Mutating a minibinder against a Bacteroidales DUF4369 protein

The target was a DUF4369 domain-containing protein from Bacteroidales. Its binding site combined largely hydrophobic strands with neighboring helices and loops carrying aromatic, polar and charged side chains.

Target sequence: MKRFKISFLLIFATLAIGISTYAKDKNTTGPTKVYMFGFSASFNDSLIYITDIQAVDSVMIEPKTEFLVGRTAYGNQLQFFLADHKERPNTTCVVFFDKKLENLRKRYNKVMKRYKNSNATILKTLSQDEFRFESEINQVISE

Starting minibinder, 72 residues: EEVIKVIERDGFRLELVRKGKKYILYAEKPGVDYKFKPFNPDAPLPPIPAPPELVPLIEEMKEVLREVLRRQ

All structures and outcomes described here were computed rather than measured. Each variant was compared with the parent sequence, meaning the best design up to that point, and a mutation was carried forward only where stated.

K19N changed a lysine in the binder's second strand that only grazed target E143. Following K19N, the binder was predicted to bind about as strongly as before. The asparagine made no lasting contact, suggesting that this peripheral position contributed little.

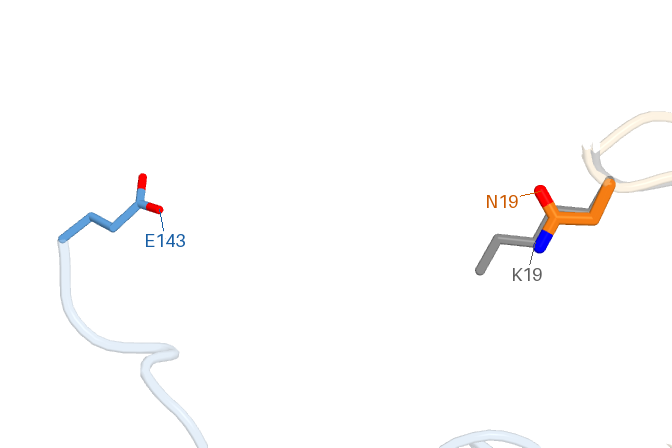
K19N near target E143, with the old side chain in gray, the new one in orange and target residues in blue. Throughout, dashed lines are the polar contacts of just the one model drawn; the text counts only contacts that most of the models share.

P49I replaced a binder loop proline nestled against target F39, F96 and Y115. Swapping in isoleucine left a far weaker predicted binder. It met target V111, R114 and Y115 but neither phenylalanine, while binder K37 lost target Q79 and binder P44 lost target F43. Proline's compact ring probably both fitted the aromatic cluster and shaped the loop.

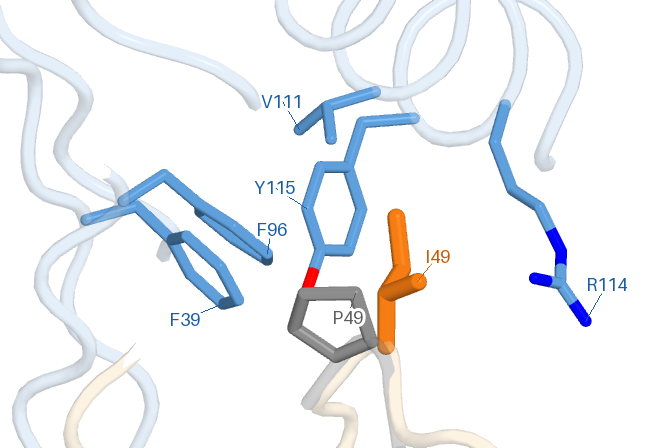
P49I with target F39, F96, V111, R114 and Y115.

R13D reversed the charge of a second-strand binder arginine that rested on target F67, near the similarly charged R71. With R13D in place, predicted binding fell. Aspartate still touched F67 and removed the apparent repulsion, so the contacts did not explain the loss.

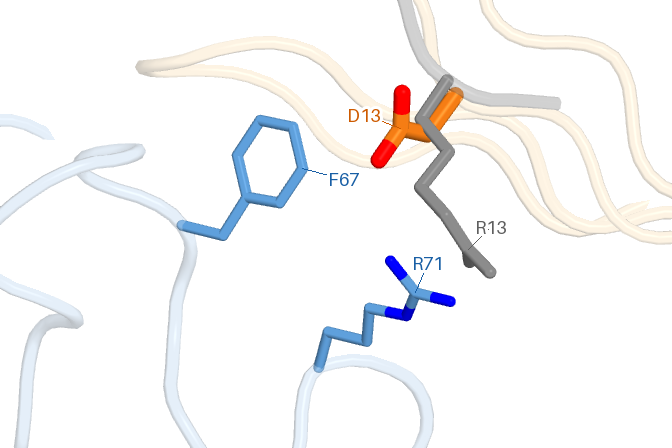
R13D with target F67 and R71.

P49F put an aromatic ring in place of the binder proline that touched target F39, F96 and Y115. The bottom line on P49F was much poorer predicted binding. Phenylalanine reached target F96, V111, R114 and Y115 and made a backbone hydrogen bond to Y115, but it missed F39, and binder I48 came off target V94. As with isoleucine, a larger hydrophobic group seemed unable to reproduce proline's fit.

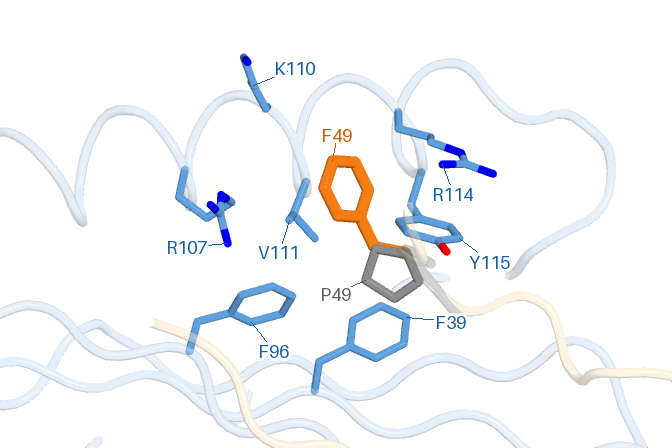
P49F with target F39, F96, V111, R114 and Y115.

P30K placed a positive charge in the binder loop before the fourth strand, where proline lay against target E66 and F67. The binder with P30K was a comparable hit to the parent sequence in the predictions. Lysine gave up F67 but formed a salt bridge with E66, plausibly an even trade.

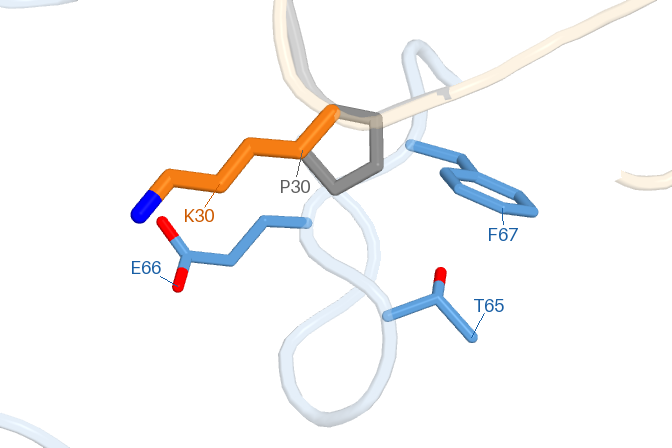
P30K with target T65, E66 and F67.

P38F enlarged a binder loop residue that leaned on target N90. When binding was computed, this variant bound less strongly than the parent sequence. Phenylalanine still touched N90, but neighboring binder K37 exchanged its backbone hydrogen bond to target Q79 for a bond to the backbone of target P89. Proline may have held this stretch in a more favorable shape.

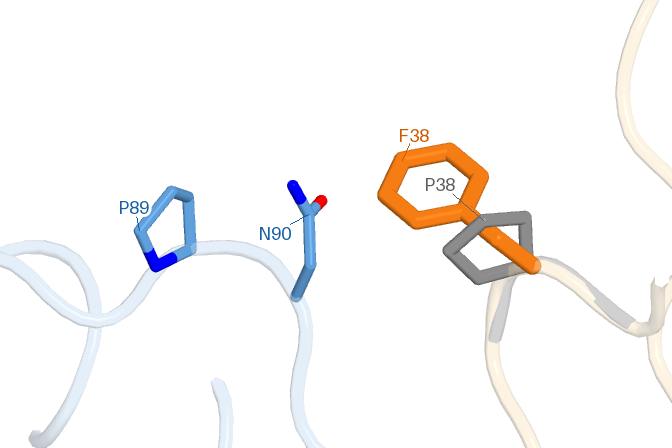
P38F with target P89 and N90.

V32F added bulk to the binder's fourth strand, where valine sat against target F96. Following V32F, the binder was predicted to bind far more weakly. The complex could not be modelled reliably, so the new contacts were unknown. One possibility is that the ring did not fit where the binder and target backbones paired.

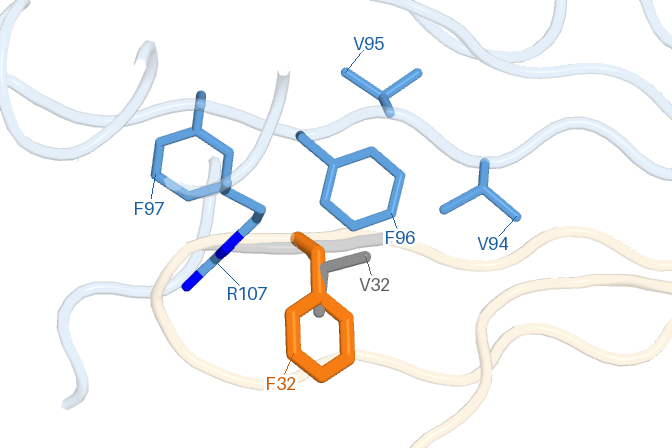
V32F with target V94, V95, F96, F97 and R107.

G31S added a side chain to a binder loop glycine whose backbone hydrogen-bonded to target R107 and to the backbone of target F97. Swapping in serine left a much weaker binder in the model. The F97 bond survived, but the R107 bond disappeared, as did the contacts of binder R13 with target F67 and binder P30 with target E66. Glycine permits backbone angles that other residues disfavor, and this loop may have needed them.

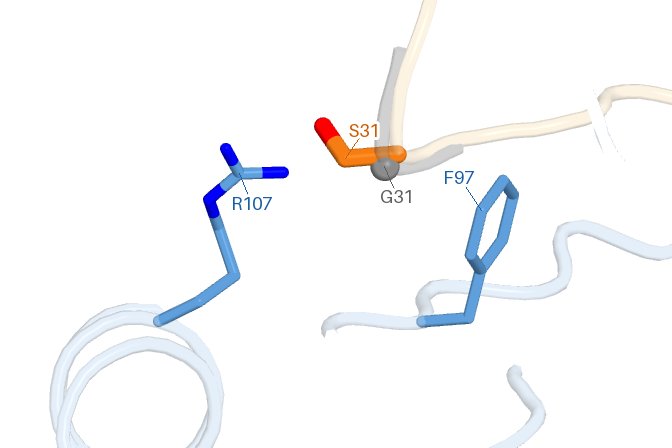
G31S with target F97 and R107.

K35Q removed a charge from the binder's fourth strand, where lysine hydrogen-bonded to target N76 and Q79 and paired its backbone with target C93. With K35Q in place, predicted binding rose. Glutamine kept the N76 and C93 bonds, released Q79 and settled against target G75, while binder K37 gained a hydrogen bond to N76. The shorter, neutral amide apparently suited this helix surface better. The variant became the parent sequence.

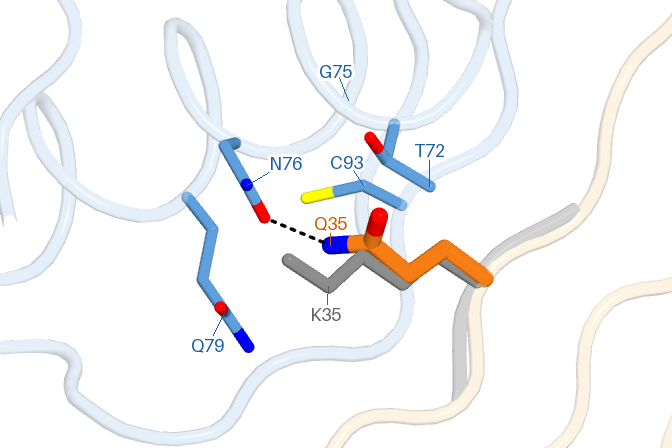
K35Q with target G75, N76, Q79 and C93.

P47Q altered a binder loop proline that touched target A41 and T121 and hydrogen-bonded through its backbone to target Y115. The verdict on P47Q was essentially unchanged predicted binding. Glutamine retained Y115 and T121 and bonded to the backbone of target A120, which perhaps made up for losing A41.

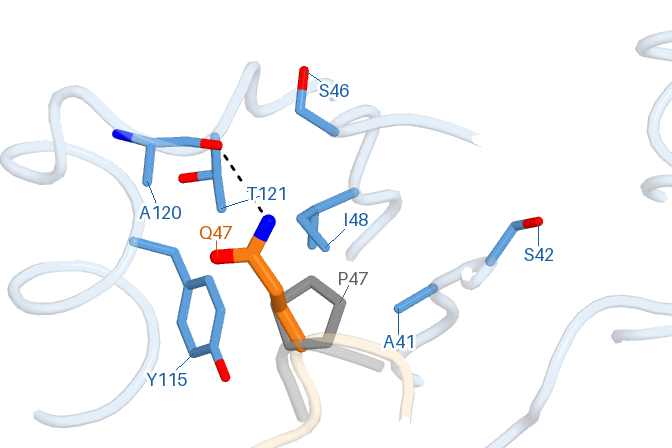
P47Q with target A41, Y115, A120 and T121.

P30D introduced an acid at the binder proline beside target E66 and F67. The binder with P30D was a weaker predicted hit than the parent sequence. Aspartate lost both contacts, although its backbone bonded to target R107. Because lysine had been tolerated here, a negative charge near E66 was a likelier cause than the removal of proline.

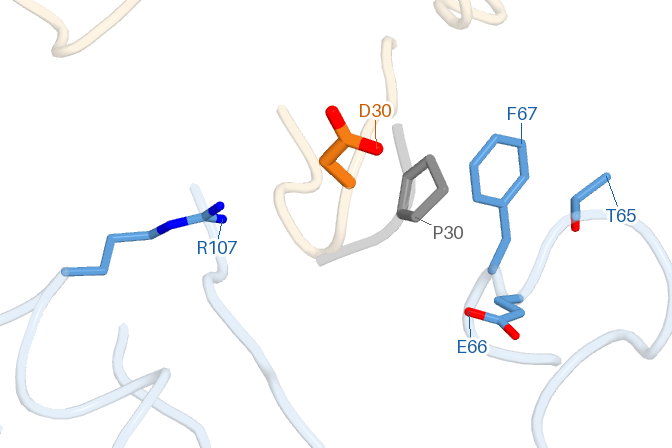
P30D with target E66, F67 and R107.

P46T replaced a binder loop proline surrounded by target A41, S42, F43 and T92. Assessed in the model, this variant bound far less strongly than the parent sequence. Threonine had no stable contact, and binder I48 lost its packing against target F39 and V94 along with its backbone bond to Y115. The proline probably anchored this whole segment.

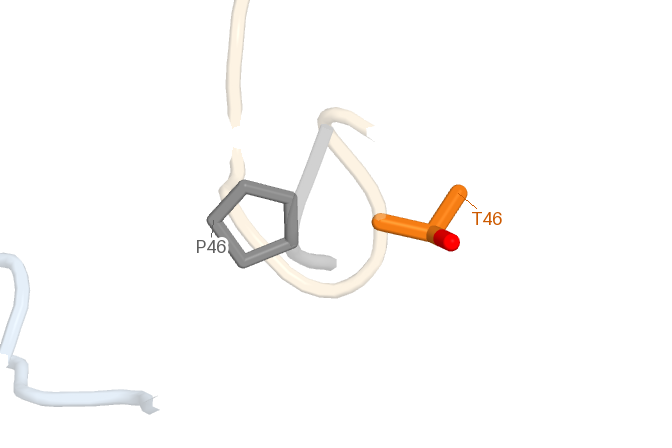
P46T, with the old binder laid onto the new pose and no target residue close enough to draw.

E28Y exchanged a third-strand binder glutamate that lay against target F67 and formed a salt bridge with target R71. Following E28Y, the binder was expected to bind about as strongly as before. Tyrosine touched both residues without the salt bridge, and binder D33 lost contact with R71. Packing by the aromatic ring may have compensated for the missing charge pair.

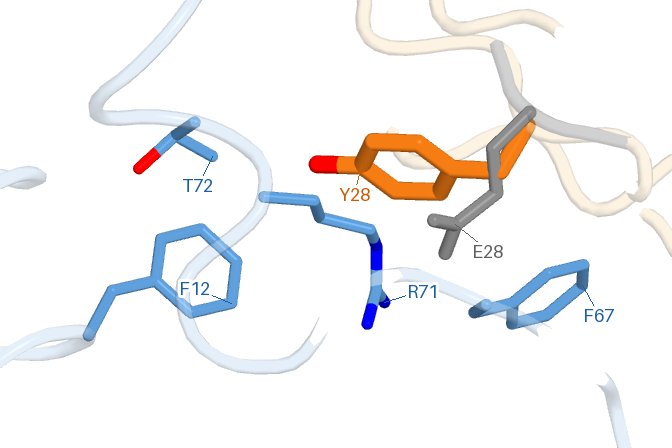
E28Y with target F12, F67, R71 and T72, the old binder laid onto the new pose.

G31F put a large ring on the binder glycine that paired with the backbone of target F97. Swapping in phenylalanine left a weaker predicted binder. It kept that bond and reached target D98, and binder D33 gained a salt bridge with target R71, but binder P30 again lost target E66. Since small serine had also hurt, the loss of glycine's flexibility seemed a better explanation than size.

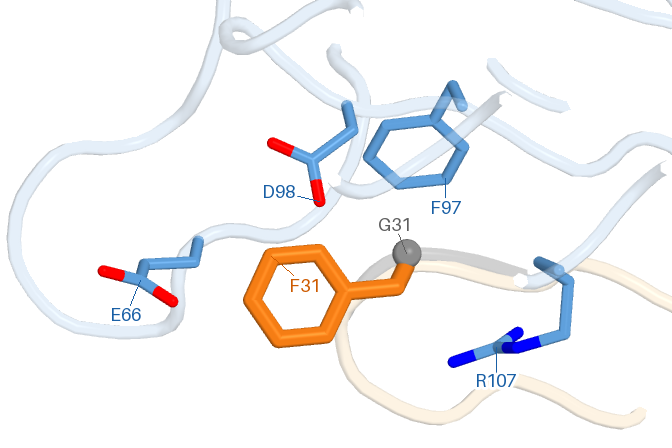
G31F with target E66, F97, D98 and R107.

D33S trimmed a fourth-strand binder aspartate that, in this parent sequence, touched target R71 and paired its backbone with target V95. With D33S in place, modelled binding rose. Serine kept only the backbone bond, but binder Y26 gained a hydrogen bond to target T72, and binder R13 no longer sat near the like charge of R71. The benefit was probably indirect, with a smaller side chain letting its neighbors settle. D33S joined K35Q in the parent sequence.

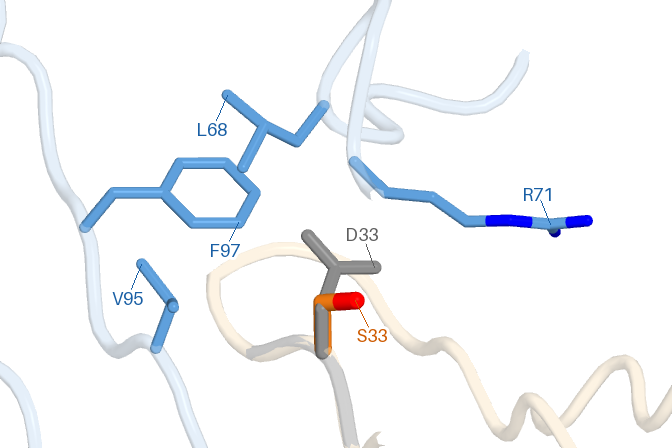
D33S with target L68, R71, V95 and F97.

Q35P replaced the binder glutamine that rested on target G75 and hydrogen-bonded to N76 and the C93 backbone. The bottom line on Q35P was far poorer predicted binding. Proline merely brushed target T92 and C93. Having neither a backbone amide hydrogen nor a polar side chain, it likely disrupted both the strand pairing and the helix contact.

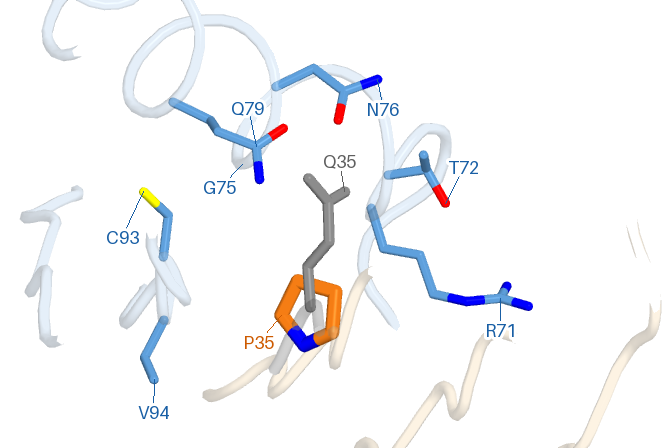
Q35P with target G75, N76, C93 and V94.

The best design overall carried K35Q and D33S. It was predicted to bind far better than the starting minibinder, and its interface was modelled with confidence.

Final sequence: EEVIKVIERDGFRLELVRKGKKYILYAEKPGVSYQFKPFNPDAPLPPIPAPPELVPLIEEMKEVLREVLRRQ

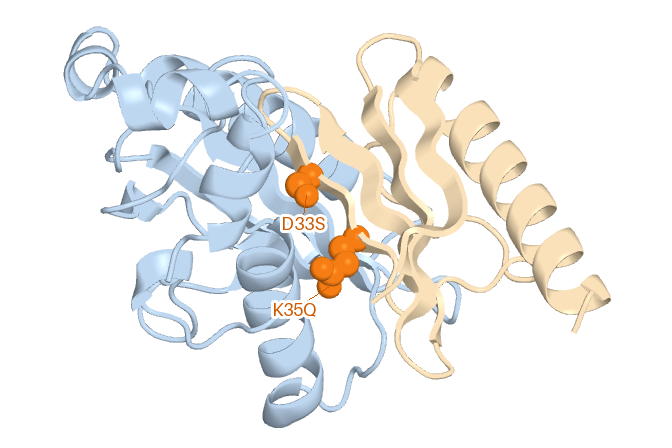
The final complex, with the target in pale blue, the binder in pale orange and the side chains changed by K35Q and D33S as orange spheres.

Taken together, the predictions favored a binder whose backbone at positions 31, 33 and 35 paired with target F97, V95 and C93. Along that binder stretch they preferred glycine at 31, compact valine at 32, small neutral serine at 33 and glutamine at 35, facing target G75 and N76. They also favored a proline-rich binder loop, with P46 against target A41, F43 and T92, I48 against target F39 and V94, and P49 in the aromatic cluster of target F39, F96 and Y115.

The binder tolerated asparagine at 19, tyrosine at 28, lysine at 30 and glutamine at 47, without clear predicted gain. The changes to avoid, according to the predictions, were aspartate at 13 or 30, a side chain at 31, a bulky ring at 32, proline at 35, and the tested replacements of the prolines at 38 and especially 46 and 49.